The target was a DUF2479 domain-containing protein: MQTIKRDIYVTKNVLQAPIEVTEGTNSIALEFDIKDYTIPGTAAAVVYSMCTRTMAEPNKALAEVDGNTITIIPSESFFHAGQNVMQIRVIDGDSKLISFNIIVKCTGKMRFGDEEEEKQTTLVEQLLKRFGNYEAELKDVRKGFAGESYDTAGEAVRKQIESVNQKVDKIETISTKEIDAI

The starting nanobody, numbered sequentially along its chain, was: QVQLQESGGGLVQAGGSLRLSCTTSGFTSSNDVMSWFRQAPGEEREFVGAIFGLDGSTDYADSVKGRFTISRDNAKNTFYLQMNSLKTEDTAVYYCAKLGFSDGDGPLDVERYWGQGTQVTVSS

Here is the predicted structure of the unmutated complex.
């Protein structure tokens, strides 16, 4: 996957080279490094895009936040042919940071027959997908090394570490009877 | 309040030229996008072209590329559509439009302003 990178300033409007993409592409990442604001570790980010040719409601992409880096992988229909205006919003509780507009030049794709345009997903749909993935990961963490099940991920980690610590302590007082007790 | 007023429409022979003007009554931001659209009778409104306030770049529909040119005069709060090599299929009501982003607290709001339109008729 190719990545297009841009340094973004939110306290001043710094002219940037336009981002250039081809309509219908879904295998590129857009990576924004925020240079003049520290993104809190609890913040979420959304990237909005509007095609100026259609004047339609903005498309929305839930971004990945890693430190001060914000990343999206635009869907097939996130940008449309022509020039698009994009804006980043960083949300942390009640606070909201809004970037200056970012220009995206989108080259039209060649169309063949009765191709259907991809339906845009809502932010709610994108959030539900992300939460489903997190739930699956947490369920996996709740399964212990020896196949035990735990009620929470925190319990799984703490109880297994505690068990290892107890085994280490017992090495100093060797007893086969204690090794067999659980 | 932002108001847009088109002028310069009329009757012109095929192959001829015409220049439309759009005057705004409000302040324009460097982030605003100024556009031309057109609508022929019984058809949907069609994008013609746009000029971006940030960098002055332009975008055109394929049907008019090379024949139409968008420009602006910031001192007069006016932007223009120069139409050359006109064809009968260019006959339509031409609308000036402005696209701006809101500074409000809500979801991303895009403010859309339209003029009243000016008739362009291209005769054969």
């Amino acid at each position: 996957m190719q990545t297009i990178k841009r340094d973004i300033y939110v306290t001043k409007n710094v002219l940037q080279a336009p981002i250039e993409v081809t309509e219908g592409t879904n295998s590129i990442a857009l990576e924004f490094d925020i240079k003049d604001y520290t993104i809190p570790g609890t913040a979420a980010a959304v990237v909005y895009s509007m095609c100026t040719r259609t004047m339609a409601e903005p498309n929305k992409a839930l971004a990945e936040v890693d430190g001060n880096t914000i990343t999206i992988i635009p869907s097939e229909s996130f940008f449309h042919a022509g020039q698009n205006v994009m804006q980043i919003r960083v949300i942390d509780g009640d606070s909201k940071l809004i970037s200056f507009n970012i220009i995206v030049k989108c080259t039209g794709k060649m169309r063949f027959g009765d191709e259907e345009e991809e339906k845009q997903t809502t932010l709610v749909e994108q959030l539900l997908k992300r939460f489903g993935n997190y739930e699956a990961e947490l369920k996996d963490v709740r399964k212990g090394f020896a196949g035990e099940s735990y009620d929470t991920a925190g319990e799984a980690v703490r109880k297994q570490i505690e068990s290892v610590n107890q085994k280490v302590d017992k090495i100093e007082t060797i007893s086969t009877k204690e090794i067999d007790a659980i | 309040q932002v108001q847009l007023q088109e002028s310069g429409g009329g009757l012109v022979q095929a192959g001829g030229s015409l220049r439309l003007s759009c005057t705004t009554s409000g302040f324009t931001s460097s982030n605003d996008v100024m556009s031309w659209f057109r609508q022929a009778p019984g058809e949907e409104r069609e994008f013609v072209g746009a000029i971006f306030g940030l960098d002055g770049s332009t975008d055109y529909a394929d049907s008019v590329k090379g024949r139409f040119t968008i420009s602006r005069d910031n001192a007069k709060n006016t932007f223009y559509l120069q139409m050359n090599s006109l064809k009968t299929e260019d006959t339509a009501v031409y609308y000036c439009a402005k696209l701006g982003f809101s500074d409000g607290d809500g979801p991303l709001d895009v403010e859309r302003y339209w003029g009243q339109g000016t008739q362009v008729t291209v005769s054969s």

All structures and binding effects were computed from models rather than measured.

Looking at F52->L, L54->Y and R112->K in the binder, the predicted verdict was neutral. In CDR2, L52 covered the same patch as the phenylalanine, target T52, Q83, V85 and I103, and added a backbone hydrogen bond to target N101. Y54 rested on target N13, which L54 had only brushed. In CDR3, lysine preserved arginine's salt bridge to target E57. Some other CDR3 contacts lapsed, and the starting design remained the current lead.

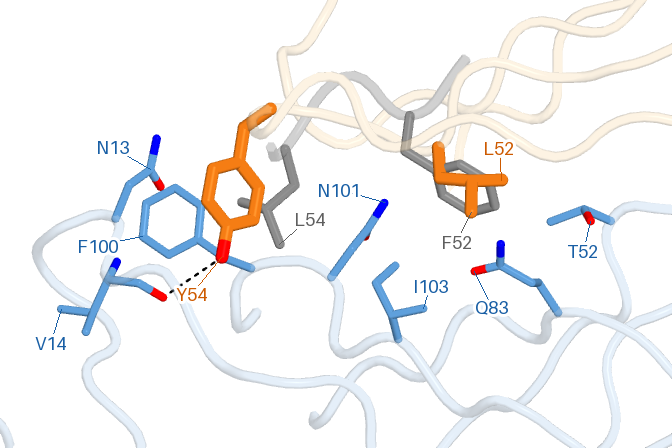
F52->L and L54->Y near target N13, Q83 and I103, with old side chains gray, new ones orange and target residues blue. Throughout, dashed lines are the polar contacts of just the one model drawn; a bond that most other predictions lack is treated as absent in the text.

The next step evaluated D105->Q with R112->H, and this binder was predicted to bind more weakly than the current lead. The D105 backbone had hydrogen-bonded to target K96, while R112 had engaged target E57 and the backbone of M55 and A56. The variant could not be placed reliably. A short, mostly neutral histidine may have replaced arginine poorly, though the substitutions were not tested apart.

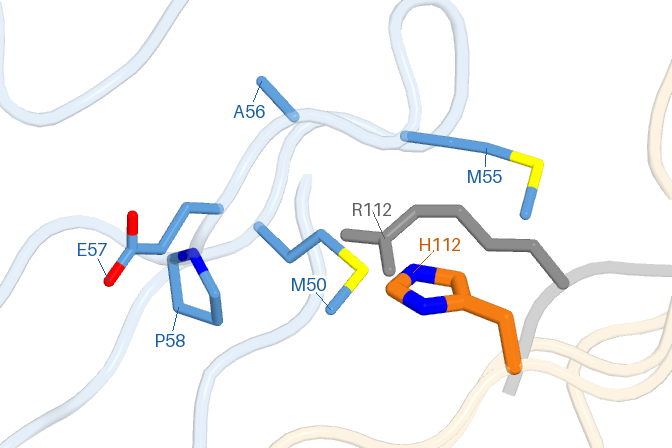
R112->H beside target M55, A56 and E57.

The binder was changed by F52->T and D59->T, and what followed was a predicted impairment. No dependable pose emerged. Threonine offered much less surface for the patch around target V85 and I103, and it lacked the charge with which binder D59 had paired with target R53. Either loss could have been responsible.

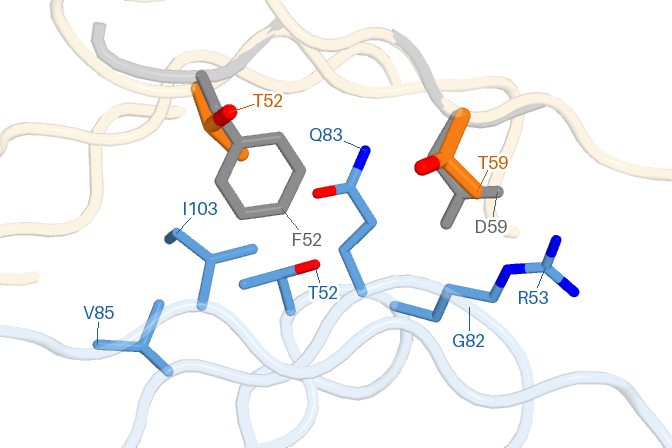
F52->T and D59->T laid onto the earlier pose, with target R53, Q83, V85 and I103.

Once the binder acquired D105->Y, the complex was expected to be more stable. The aspartate had met target K96 through its backbone, whereas the tyrosine packed against that residue, and binder S102 gained a backbone hydrogen bond to target R89. Lysine's long hydrocarbon stem probably offered the ring a useful surface. This variant became the current lead.

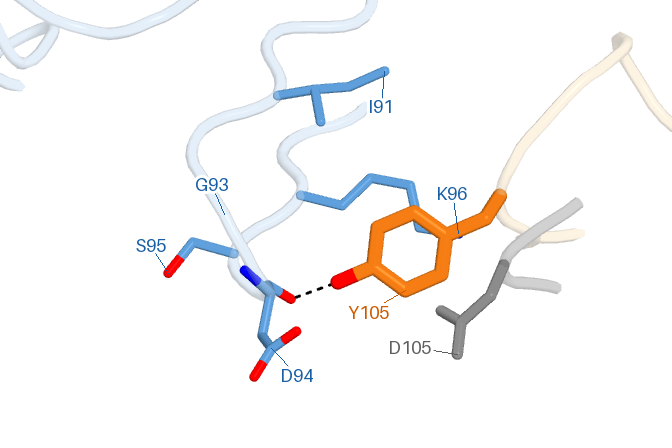
D105->Y with target S95 and K96, the old binder overlaid on the new pose.

The predicted effect of G104->S with Y105->N was much weaker binding. The G104 backbone had hydrogen-bonded to target R89 and K96, and Y105 had leaned on the same lysine. The variant found no convincing placement. Asparagine removed the ring, and serine may have restricted a loop conformation that glycine adopted easily.

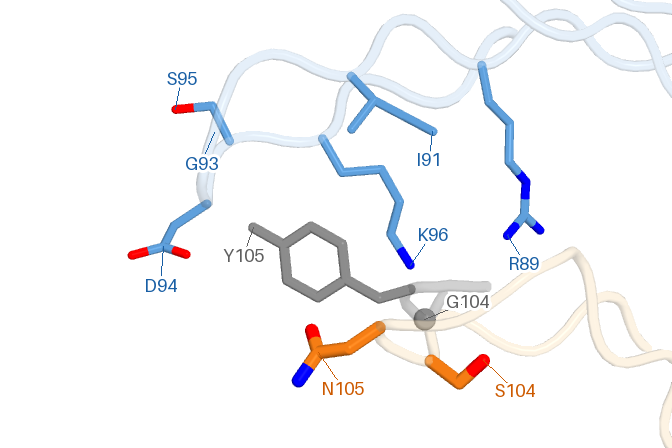
G104->S and Y105->N near target R89 and K96.

For Y105->L, G106->I and L108->H, the computed verdict was neutral. L105 still packed against target K96. Position 106 exchanged a backbone hydrogen bond to target Y48 for packing on target K60 and L123, while H108 largely gave up leucine's seat on target Y48, P58 and R89. Gains and losses apparently balanced, and none of these substitutions was kept.

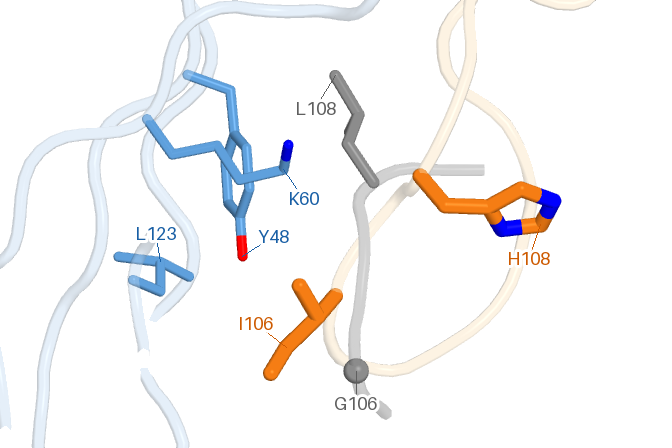
G106->I and L108->H with target Y48, K60 and L123, the old binder overlaid on the new pose.

With S35->R and G104->E, the binder was predicted to bind far more weakly than the current lead. In CDR1, S35 had only grazed target M55, and arginine reached further, hydrogen-bonding to the backbone of target T52 and T54. E104 retained the backbone bond to target R89 but lost that to K96, and binder L99 came away from target T52 and M55. Crowding by the arginine or loss of the glycine may have outweighed the new bonds.

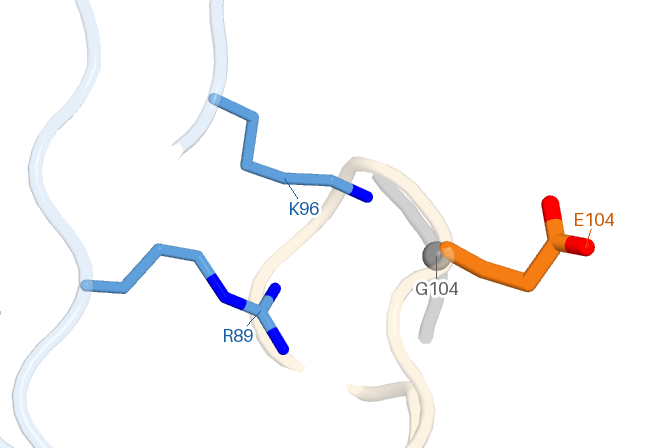
G104->E beside target R89 and K96.

Changing the binder by L54->I, S57->G and L108->K had no net predicted effect. Isoleucine lay against target N13 and L15, whereas L54 had rested on target I103. Glycine gave up only serine's glancing contacts with target Q83 and I103. K108 found no stable partner in place of target Y48, P58 and R89, but binder F101 picked up the first two, which may have compensated. The current lead was unchanged.

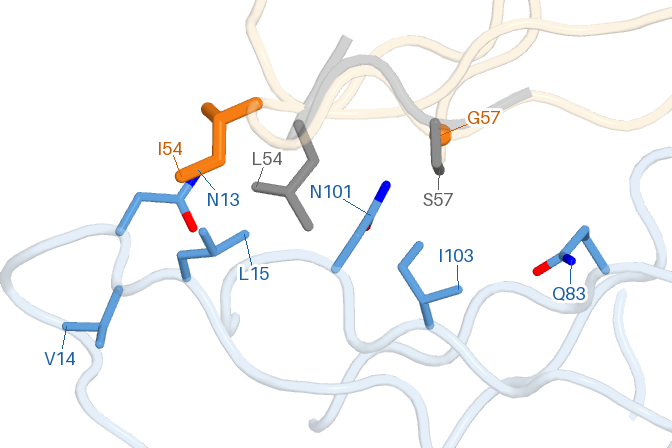
L54->I and S57->G near target N13, L15, Q83 and I103.

When the binder took on N31->I, Y105->I and G106->V, the modelled complex was much less stable. N31 had packed on target N101 and bonded to it through the backbone, Y105 had rested on target K96, and the G106 backbone had bonded to target Y48. The new pose was too uncertain to read. All the replacements were beta-branched and might have strained the loops, but none could be singled out.

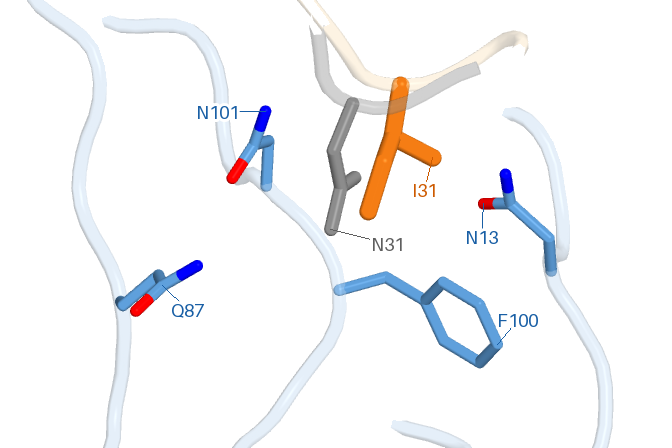
N31->I near target N13, F100 and N101.

The expected effect of G104->L and V110->N was that binding got much weaker, and the complex had no well-defined arrangement. Leucine added bulk where the glycine backbone had approached target R89 and K96. Asparagine put a polar amide where valine had touched target M50, plausibly a poor match for that greasy side chain.

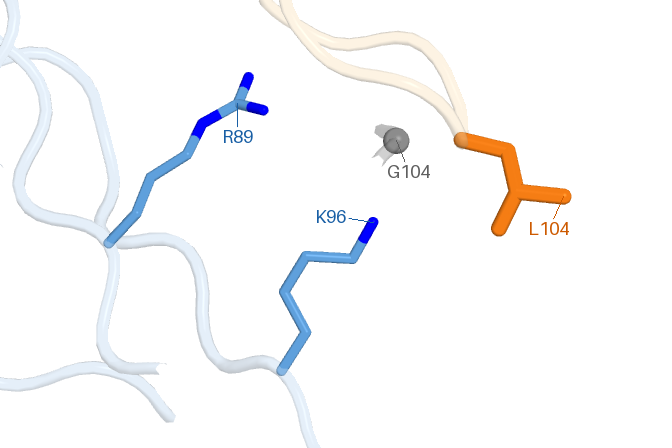
G104->L laid onto the earlier pose, with target R89 and K96.

Looking at F101->W alone, the predicted verdict was strongly unfavorable. Phenylalanine had sat on target M50 and V85. Tryptophan kept both, extended to target Y48, P58 and Q87, and hydrogen-bonded to target N101. Binder L99 and L108 lost some packing, perhaps displaced by the larger ring, but the contacts did not really explain so large a drop.

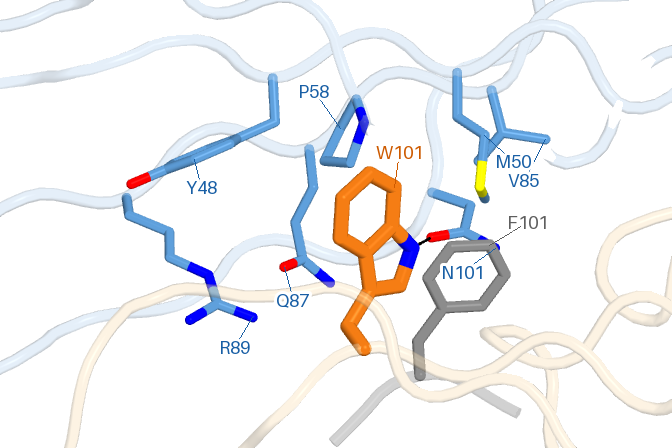
F101->W among target Y48, M50, V85, Q87 and N101.

A binder carrying T58->R and R112->V was computed to bind far more weakly than the current lead. T58 had hydrogen-bonded to target Q83 through its backbone, which arginine could in principle also do. Valine, however, had neither the reach nor the charge to replace R112 at target M55, A56 and E57. Without a trustworthy pose, the share of each substitution stayed open.

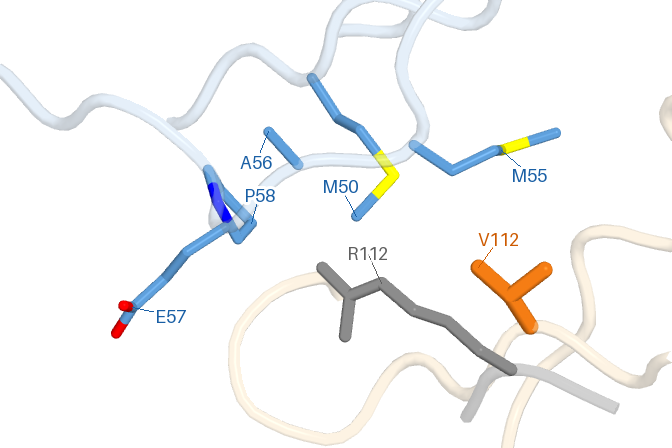
R112->V beside target M55, A56 and E57.

The binder was then changed by F52->V, D103->T and R112->W, and a predicted impairment followed. V52 held only target I103, letting go of T52, Q83 and V85 on that chain. T103 lost aspartate's contact with target I98. W112 lay against target M55 but made none of arginine's hydrogen bonds or its salt bridge. Each position surrendered something, so the cost may have been shared.

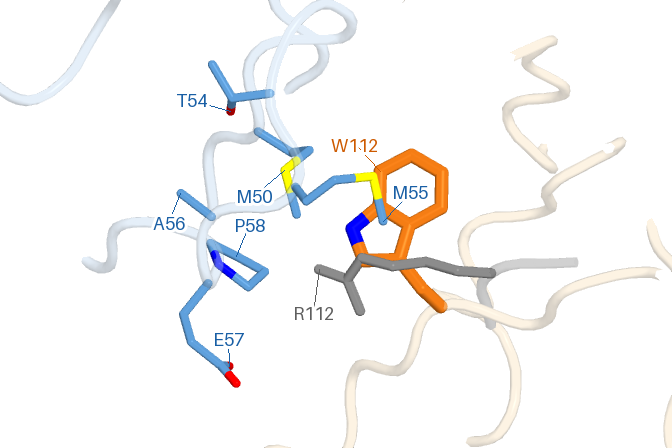
R112->W near target M55, E57 and P58.

After the binder acquired D59->S alone, the complex was predicted to be far less stable. The aspartate had formed a salt bridge with target R53 and packed on target Q83, and with a short, uncharged serine the binder could no longer be positioned with confidence. Together with the earlier threonine variant, this suggested that the carboxylate helped anchor CDR2.

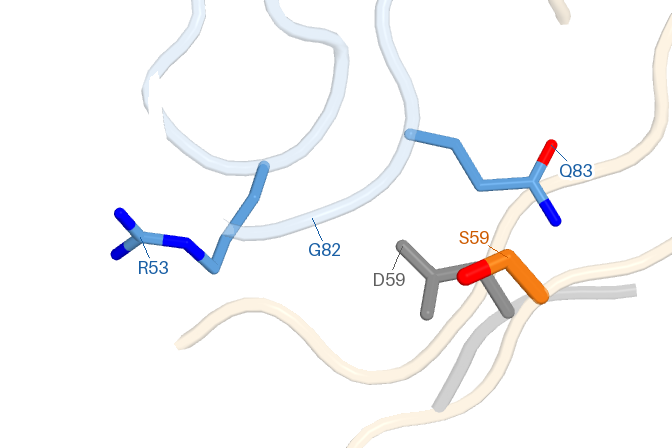
D59->S with target R53, G82 and Q83.

The predicted effect of D103->F and R112->K was stronger binding. Position 103 moved from target I98 to target F100, pairing aromatic side chains. K112 kept the salt bridge to target E57 and the bond to the M55 backbone, and also packed on that methionine. Because lysine had appeared in a neutral variant, phenylalanine seemed the likelier contributor, though it was never isolated. Both joined Y105 in the current lead.

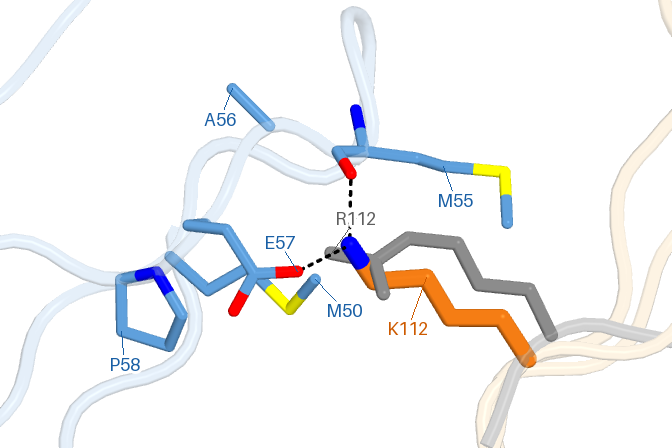
R112->K beside target M55, A56 and E57.

For F52->M, D109->E and V110->W, the modelled verdict was favorable. V110 had touched only target M50, whereas tryptophan spread across target Y48, M50 and P58 and hydrogen-bonded to target Q87. M52 retained target T52, Q83 and I103 but released V85, and position 109 made no lasting contact either way. The indole's broader fit was a plausible but unproven cause of the gain, which came even though K112 lost its salt bridge. All three substitutions entered the current lead.

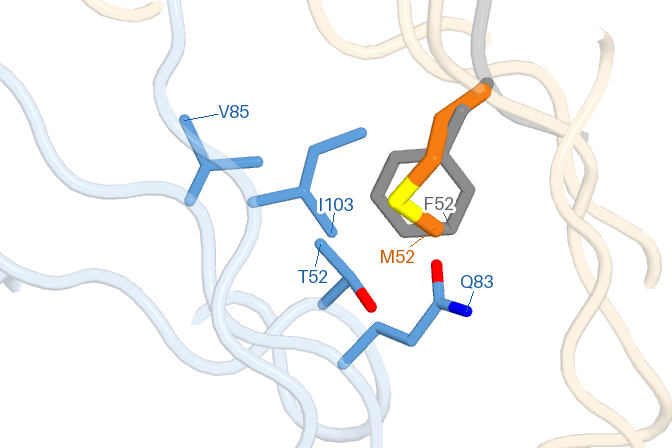
F52->M among target T52, Q83, V85 and I103.

With L54->N and F103->L, the binder was predicted to bind far more weakly than the current lead. L54 had lain along target N13, V14 and L15, but asparagine scarcely reached the first of these. L103 settled on target I98 instead of F100. The whole pose shifted, and binder S30, N31 and S57 lost hydrogen bonds, suggesting that one or both of the replaced side chains had helped hold the binder in register.

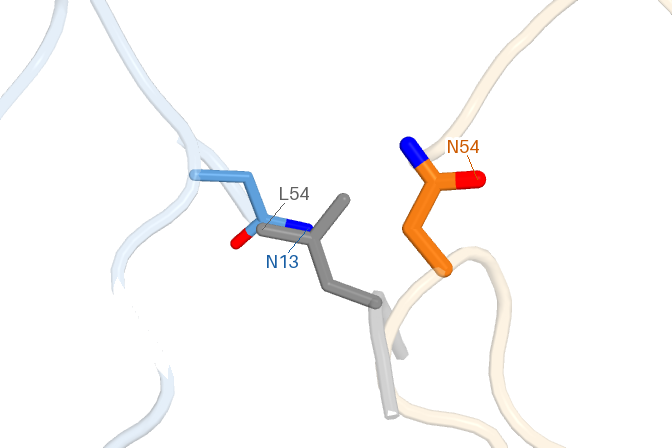
L54->N with target N13, the old binder overlaid on the new pose.

Changing the binder by G104->Y alone brought a severe predicted impairment. The glycine had by then formed a backbone-to-backbone hydrogen bond with target I98, while tyrosine made no persistent contact. The binder moved, and its F101 lost target V85 and N101. Every variant that replaced G104 had fared much worse, so the loop probably needed glycine's small size or backbone freedom.

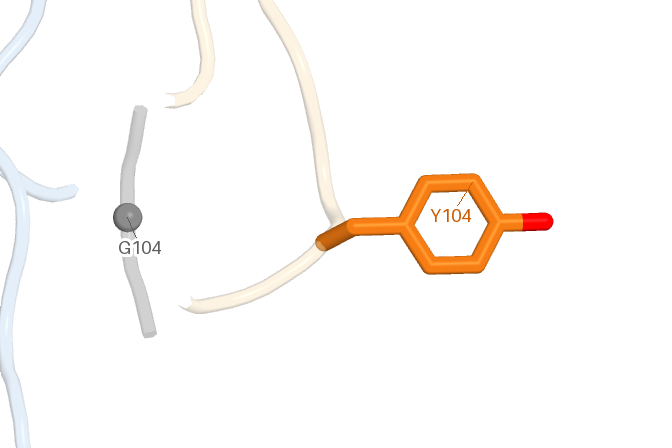
G104->Y, with the old binder overlaid on the new pose and no target residue near enough to draw.

The best design overall carried F52->M, D103->F, D105->Y, D109->E, V110->W and R112->K. It had a confidently modelled interface and was predicted to bind far better than the start. Its sequence was: QVQLQESGGGLVQAGGSLRLSCTTSGFTSSNDVMSWFRQAPGEEREFVGAIMGLDGSTDYADSVKGRFTISRDNAKNTFYLQMNSLKTEDTAVYYCAKLGFSFGYGPLEWEKYWGQGTQVTVSS

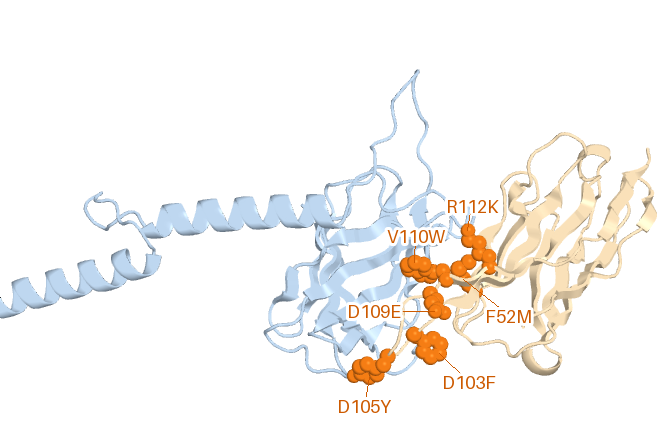
The whole final complex, with the target pale blue, the binder pale orange and side chains that differ from the start as orange spheres.

The predictions favored a binder whose CDR3 laid hydrophobic side chains over the target's strands and neighboring loops: F101 on target M50 and V85, F103 on target F100, Y105 on target L97 in the final pose, and W110 across target Y48, M50 and P58. Among the retained substitutions, only the tyrosine's benefit was shown in isolation. In CDR2 the predictions favored aspartate at 59 facing target R53, a sizeable nonpolar residue at 52 (phenylalanine, leucine or methionine), and a hydrophobic one at 54 near target N13 to L15. Around target M55, binder F37, L99 and W114 supplied packing, and a long, basic hydrogen-bond donor, lysine or arginine, did best at 112.

The predictions argued most clearly against replacing G104, removing the charge of D59 or enlarging F101 to tryptophan. Small beta-branched residues at 52 also looked unsuitable, though they appeared only in combinations, while position 108 seemed to tolerate polar replacements. Extra contacts alone did not ensure better predicted binding.